User: The target is a STAS/SEC14 domain-containing protein from Alphaproteobacteria.

Target sequence: MKHAGFEIEIDRDRDILTLRYVGTLTFDVAQRALETCFSDPAVTASTLVLLDTTSAHVHEIDVSWLRRYQAYKDARGYPPQLTALVVSRYEGNQLLGQLWAAMRAMKTPESAGVFTDEQAAIDWLLERRVTPMSATMSA

Starting nanobody, numbered sequentially: QVQLVESGGGLVQPGRSLRLSCAASGYTGKILYMAWYRQAPGKQRELVASIVGESFTMYADSVKGRFTISRDNGKNTVYLQMNSLKPEDTAVYYCNVGAPQYWGQGTQVTVSS

In silico complex, binder last:
Amino acid sequence: MKHAGFEIEIDRDRDILTLRYVGTLTFDVAQRALETCFSDPAVTASTLVLLDTTSAHVHEIDVSWLRRYQAYKDARGYPPQLTALVVSRYEGNQLLGQLWAAMRAMKTPESAGVFTDEQAAIDWLLERRVTPMSATMSA
Amino acid sequence: QVQLVESGGGLVQPGRSLRLSCAASGYTGKILYMAWYRQAPGKQRELVASIVGESFTMYADSVKGRFTISRDNGKNTVYLQMNSLKPEDTAVYYCNVGAPQYWGQGTQVTVSS
């Protein structure tokens, strides 16, 4: 079911949550999306996240907004999750996505990727789930 | 296709400096995110510094004030200036670009008397 400003799908076989923002991505929309996602018992710290902003207007988002967003997640105790962000091809949107990923990396290294192709994002999520530290151990 | 080549590592005495370089090739266009990670024996790989766009930089607390990340404008080359080196900085240093991430082979930095 559509929500105001976002859509949610859960693929239980792959443990992938798809969150798609639609229209102006305000802080209120993002806050409601987080609350909706983390209220679902199928969503855990190991859930892979496909985050799609290609149909969103992100002109309100800057460094201050991203810091506020992270502070909100921290205050609510929302766990970090491996997340692939799909952005539009516009250079400003790609730069903003890379800023978001860099801020994530300071707290949760290697937990974020930024893509302009949804299938590449999904492939990356699945590959990252199966190549943890155990994949580098010798027999 | 995309290749990252690190250079500038070595053995130095405590208190000295090193400058690491990483050149990316095989990438079409400008890389917007470039970073340095390090991994000491028996430890997890950790982020040291990152740069987004031309000048937005972030640092791990353990290196703030001692290390400086920078890049050449118009090139896909990133640098790490490491001043006031300590034995605790001993590690293999990896160049990273993306996301999605591409990794270099690493360059050894050893700080020892």

Advisor: All structures and binding outcomes here are computed predictions, not measurements.

User: The binder's Tyr59, in CDR2, grazes the target's Met106. If Tyr59→Val were made, would you call the result a stronger or weaker binder?

Advisor: Neither; predicted binding is comparable, so the starting design stays. Valine also just grazes Met106, suggesting this position contributes little.

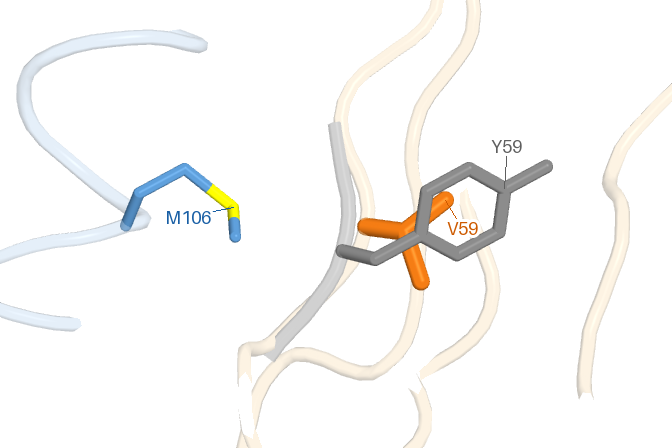
Tyr59→Val beside target Met106, with the old side chain gray, the new one orange and target residues blue. Dashes in these pictures mark polar contacts in a single prediction; a bond that most other predictions lack is treated as absent in the text.

User: The binder's Gly53 in CDR2 brushes target Leu95, and its Pro100 in CDR3 rests on target Phe115 and Trp124. Do Gly53→Phe and Pro100→Val weaken binding?

Advisor: Yes, greatly, by prediction. The variant has no reliable docked arrangement. A ring replacing glycine may crowd the interface, but neither mutation is isolated.

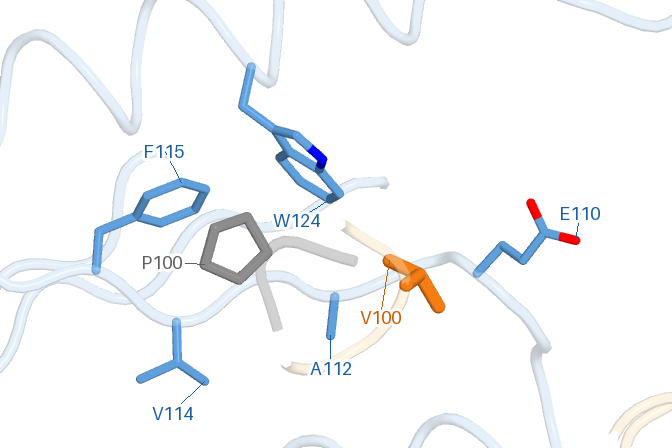
Pro100→Val, overlaid on the earlier pose, near target Glu110, Phe115 and Trp124.

User: The binder's Tyr33, in CDR1, lies against target Gln98 and Ala102. Would Tyr33→Trp with Gly53→Thr, beside target Leu95, be a gain or a loss?

Advisor: A large predicted loss, again with no dependable placement. Both add bulk against the same helical stretch, which may lack room.

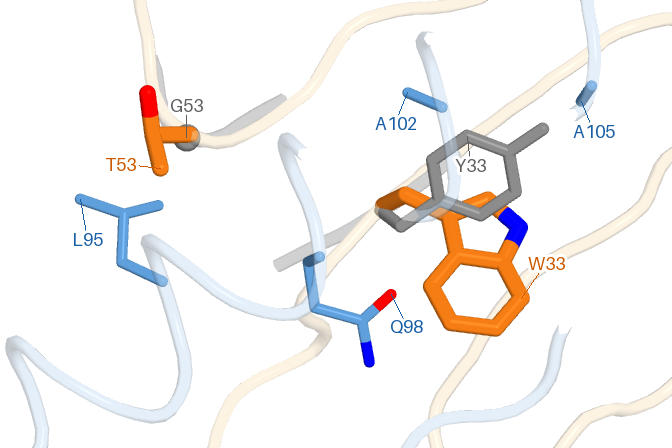
Tyr33→Trp and Gly53→Thr, overlaid on the earlier pose, near target Leu95, Gln98 and Ala102.

User: Binder Leu32 touches target Gln94 and Gln98, binder Val52 touches target Gln98 and Leu99, and binder Phe56 touches that leucine too. Would Leu32→Ile, Val52→Leu, Phe56→Leu and Pro100→Lys, at target Phe115 and Trp124, make a stronger or weaker binder?

Advisor: Much weaker, as modelled, and the binding position becomes uncertain. Several packing surfaces change together, so no single cause emerges.

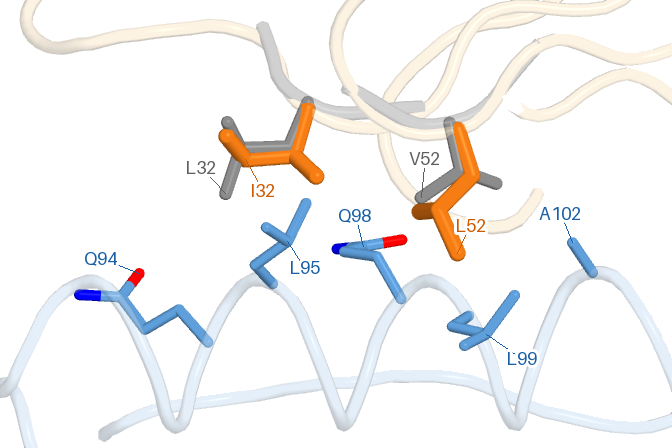
Val52→Leu and Leu32→Ile, overlaid on the earlier pose, near target Gln94, Gln98 and Leu99.

User: The binder's Gly98, in CDR3, hardly reaches the target's Gln98. Does Gly98→Asn make this a weaker binder?

Advisor: Not weaker; predicted to be far stronger, in fact, and this becomes the best design so far. Asparagine itself still only skims Gln98, so its contacts don't explain the gain. Elsewhere, binder Arg45 meets target Glu110 and binder Pro100 meets target Gly113, while binder Leu32 leaves Gln98. Replacing flexible glycine may steady the loop.

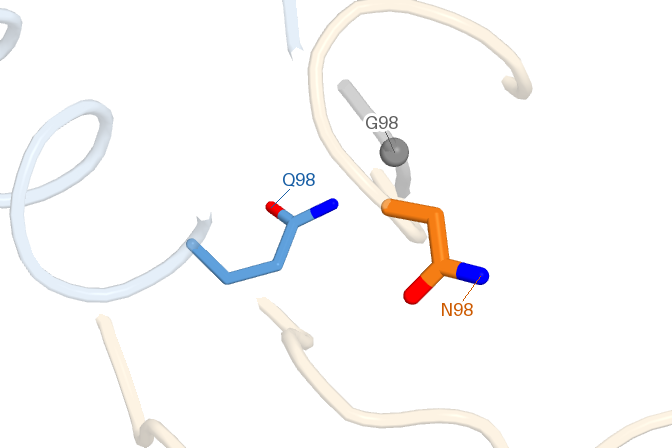
Gly98→Asn beside target Gln98.

User: Binder Leu32 and Val52 now sit along target residues Gln94 to Leu99. Binder Met58 covers target Ala102, Met103 and Met106, with binder Tyr59 skirting the last. Would Leu32→His, Val52→Leu, Met58→Leu and Tyr59→Asn be a gain or a loss?

Advisor: A large computed loss, without a trustworthy pose, so only Asn98 carries forward. Both variants containing Val52→Leu fare badly, but neither isolates it.

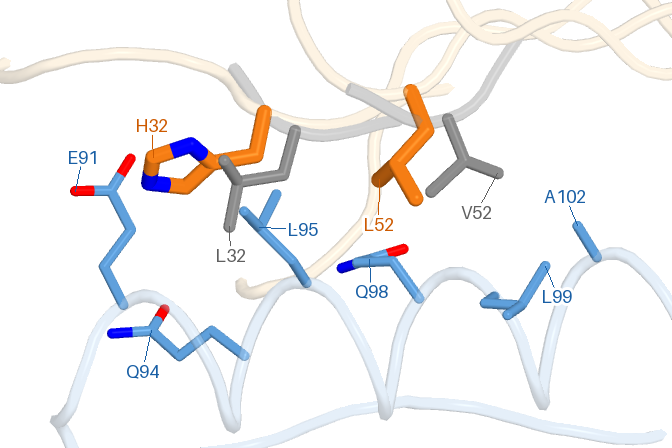
Val52→Leu and Leu32→His near target Gln94, Leu95, Gln98 and Leu99.

User: Binder Ser50, in CDR2, lightly touches target Ala102 and Met106, while binder Pro100 contacts target Gly113, Phe115 and Trp124. With Ser50→Asn and Pro100→Val, is the binder stronger or weaker?

Advisor: Stronger, by prediction, and both mutations are kept. Asn50 nestles against Ala102 and hydrogen-bonds to its backbone. Val100 lies against target Glu110, Ala112 and Trp124, and binder Gln101 takes over Phe115, though binder Ala99 loses a backbone hydrogen bond to target Val114. Either mutation could drive the gain. Valine's presence here casts suspicion on Gly53→Phe in the earlier pairing.

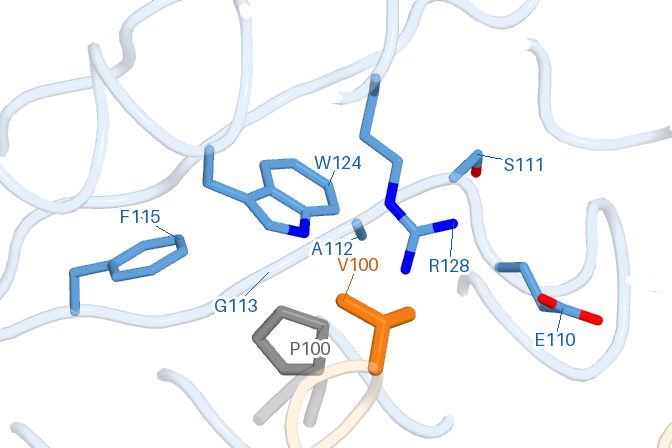
Pro100→Val among target Glu110, Ala112, Phe115 and Trp124.

User: On the target, binder Tyr33 contacts Gln98 and Ala102, Val52 contacts Gln98 and Leu99, Met58 spans Ala102, Met103 and Met106, and Tyr59 grazes Met106. Do Tyr33→Gln, Val52→Thr, Met58→Leu and Tyr59→Leu weaken binding?

Advisor: No, predicted binding strengthens, and all four join the best design so far. Gln33 keeps Gln98, Thr52 adds target Leu95 to valine's contacts, Leu58 keeps Ala102 and Met103, and Leu59 stays peripheral. Binder Asn50 loses its hydrogen bond. More compact side chains may seat the helix better, though the credit can't be divided.

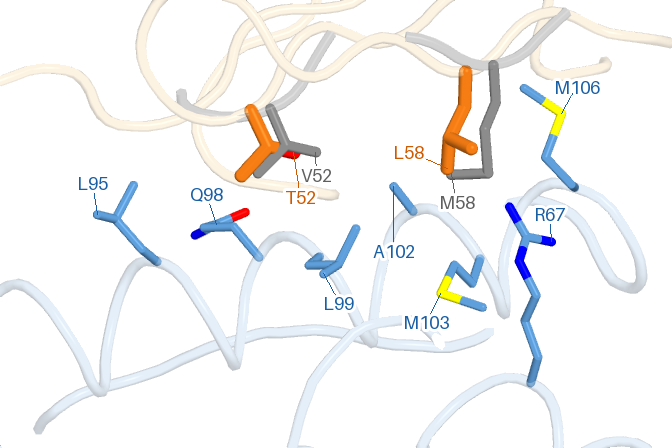
Met58→Leu and Val52→Thr against target Leu95, Gln98, Leu99, Ala102 and Met103.

User: Binder Val100 now leans on target Glu110 and Trp124. Would Val100→Asn be a gain or a loss?

Advisor: A predicted loss, so valine stays. Asparagine hydrogen-bonds to the backbone of target Ala112, and its own backbone bonds to target Arg128, but the Glu110 and Trp124 packing disappears. Nonpolar contact with the tryptophan seems worth more than these polar links.

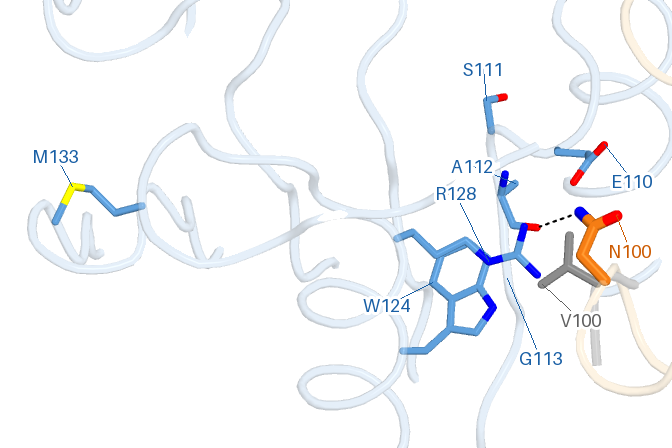
Val100→Asn near target Glu110, Ala112, Trp124 and Arg128.

User: Binder Leu32 fits against target Glu91, Gln94 and Leu95, and binder Leu59 brushes target Met106. Would Leu32→Tyr and Leu59→Phe give a stronger or weaker binder?

Advisor: Weaker, as computed, so both leucines remain. The rings keep the same neighbors, but binder Thr52 loses Leu95, and binder Asn98 loses the hydrogen bond it makes to target Gln98 in the best design so far. A new bond from binder Gln101 to target Val114's backbone apparently doesn't compensate. The added bulk may shift the binder.

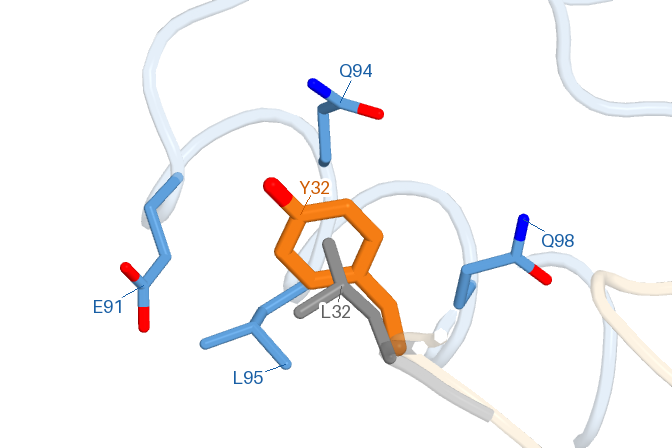
Leu32→Tyr beside target Glu91, Gln94 and Leu95.

User: Binder Gly53 still barely reaches target Leu95. Does Gly53→Met alone weaken binding?

Advisor: Yes, sharply, in the prediction, so glycine stays. Methionine reaches target Glu91 and binder Glu54 meets Leu95, while binder Thr52 comes off target Leu99. Together with the phenylalanine and threonine variants, this suggests the loop needs glycine's small size or backbone freedom.

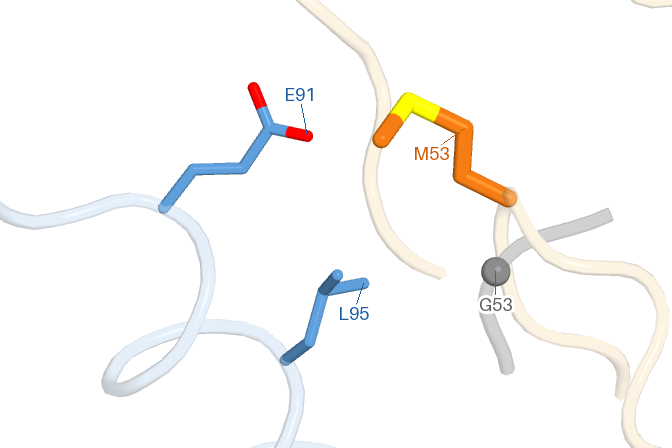
Gly53→Met near target Glu91 and Leu95.

User: Binder Leu58 covers target Ala102 and Met103, and binder Asn98 hydrogen-bonds to target Gln98. Would Leu58→Arg with Asn98→Asp be a gain or a loss?

Advisor: A heavy predicted loss, with no credible pose, and neither is kept. Arginine brings charge to a nonpolar patch, and aspartate lacks asparagine's hydrogen-bond donor; either could be responsible.

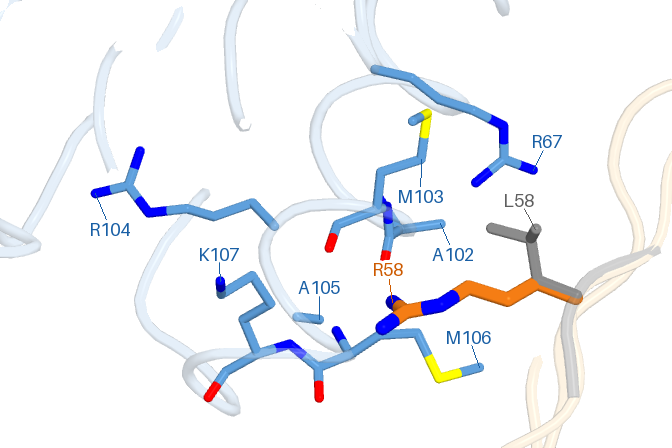
Leu58→Arg, overlaid on the earlier pose, near target Arg67, Ala102, Met103 and Met106.

User: Binder Phe56, in CDR2, rests on target Val63 and Leu99. Would Phe56→Tyr make a stronger or weaker binder?

Advisor: Neither; modelled binding is about the same, and phenylalanine stays. Tyrosine keeps both contacts, and binder Arg45 picks up target Met137. The shared ring probably does the work.

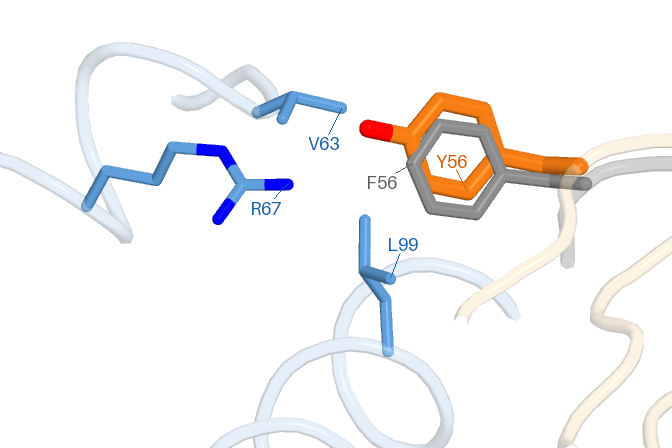
Phe56→Tyr near target Val63, Arg67 and Leu99.

User: Does Asn98→Val, at the binder residue that hydrogen-bonds to target Gln98, make a weaker binder?

Advisor: Yes, far weaker by prediction, with no convincing placement, so asparagine stays. Valine's side chain cannot hydrogen-bond, and its branching may strain the loop. Given the glycine and aspartate results, a neutral amide seems to suit this spot.

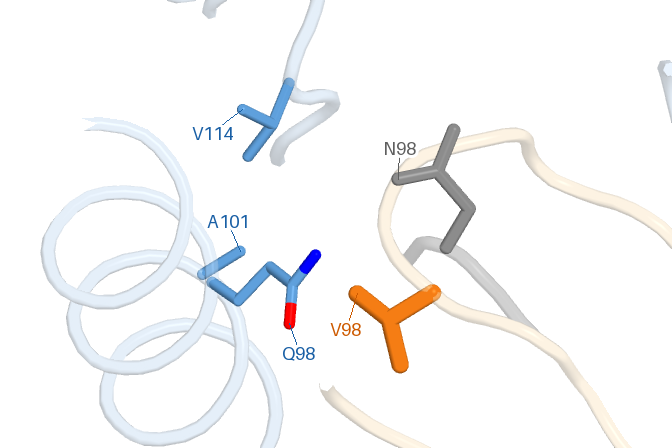
Asn98→Val near target Gln98, Ala101 and Val114.

User: Binder Asn50 sits against target Ala102. Would Asn50→Thr be a gain or a loss?

Advisor: A large predicted loss. Threonine still touches Ala102, and binder Gln33 gains a hydrogen bond to target Gln98's backbone, but binder Asn98 loses its bond to that glutamine. The branched side chain may disturb the neighboring polar arrangement.

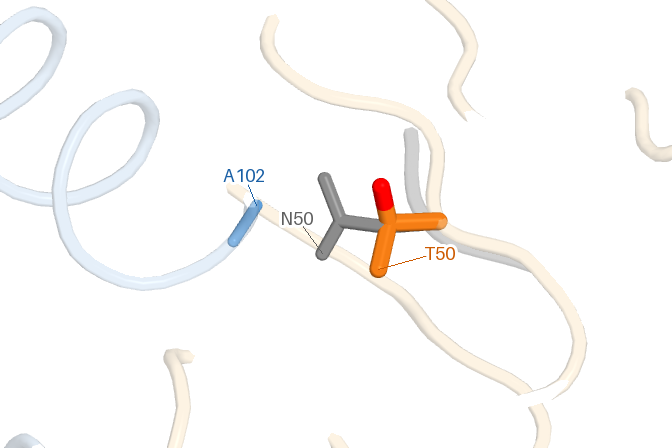
Asn50→Thr beside target Ala102.

User: Which design is best overall, and what does this target want?

Advisor: The best carries Tyr33→Gln, Ser50→Asn, Val52→Thr, Met58→Leu, Tyr59→Leu, Gly98→Asn and Pro100→Val. It has a confidently modelled interface and is predicted to bind far better than the starting design.

Final sequence: QVQLVESGGGLVQPGRSLRLSCAASGYTGKILQMAWYRQAPGKQRELVANITGESFTLLADSVKGRFTISRDNGKNTVYLQMNSLKPEDTAVYYCNVNAVQYWGQGTQVTVSS

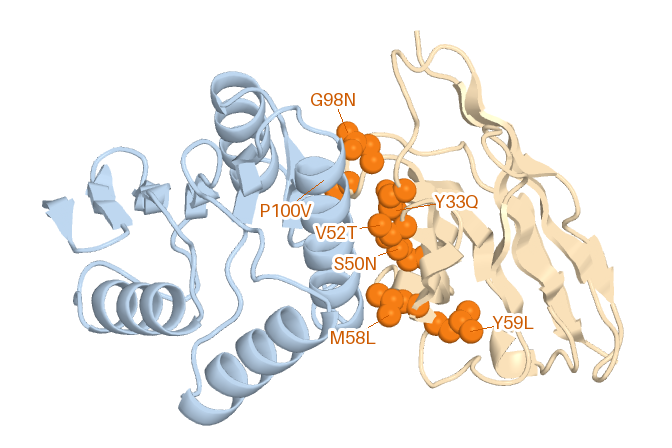
The final complex, with the target pale blue, the binder pale orange and side chains that differ from the start as orange spheres.

The predictions favor close packing along the target's helical stretch from Glu91 to Met106. On the binder, that means leucine at 32, compact threonine at 52, an aromatic ring at 56 and nonpolar Leu47 and Leu58, with asparagine at 50 against target Ala102. Target Gln98 is the polar center, met by binder Gln33 and hydrogen-bonded by binder Asn98 and the backbone of Ala99. Binder Val100 supplies nonpolar contact with target Trp124. At the edges, binder Lys30 and Arg45 form salt bridges with target Glu91 and Glu110, respectively, though no variant tests them.

Binder position 59 appears tolerant. The predictions disfavor replacing the binder's Gly53, putting threonine at 50 or valine at 98, and trading the packing at 100 for polar bonds. On less direct evidence, they also disfavor larger rings at 32 or 33, leucine at 52 and charge at 58 or 98.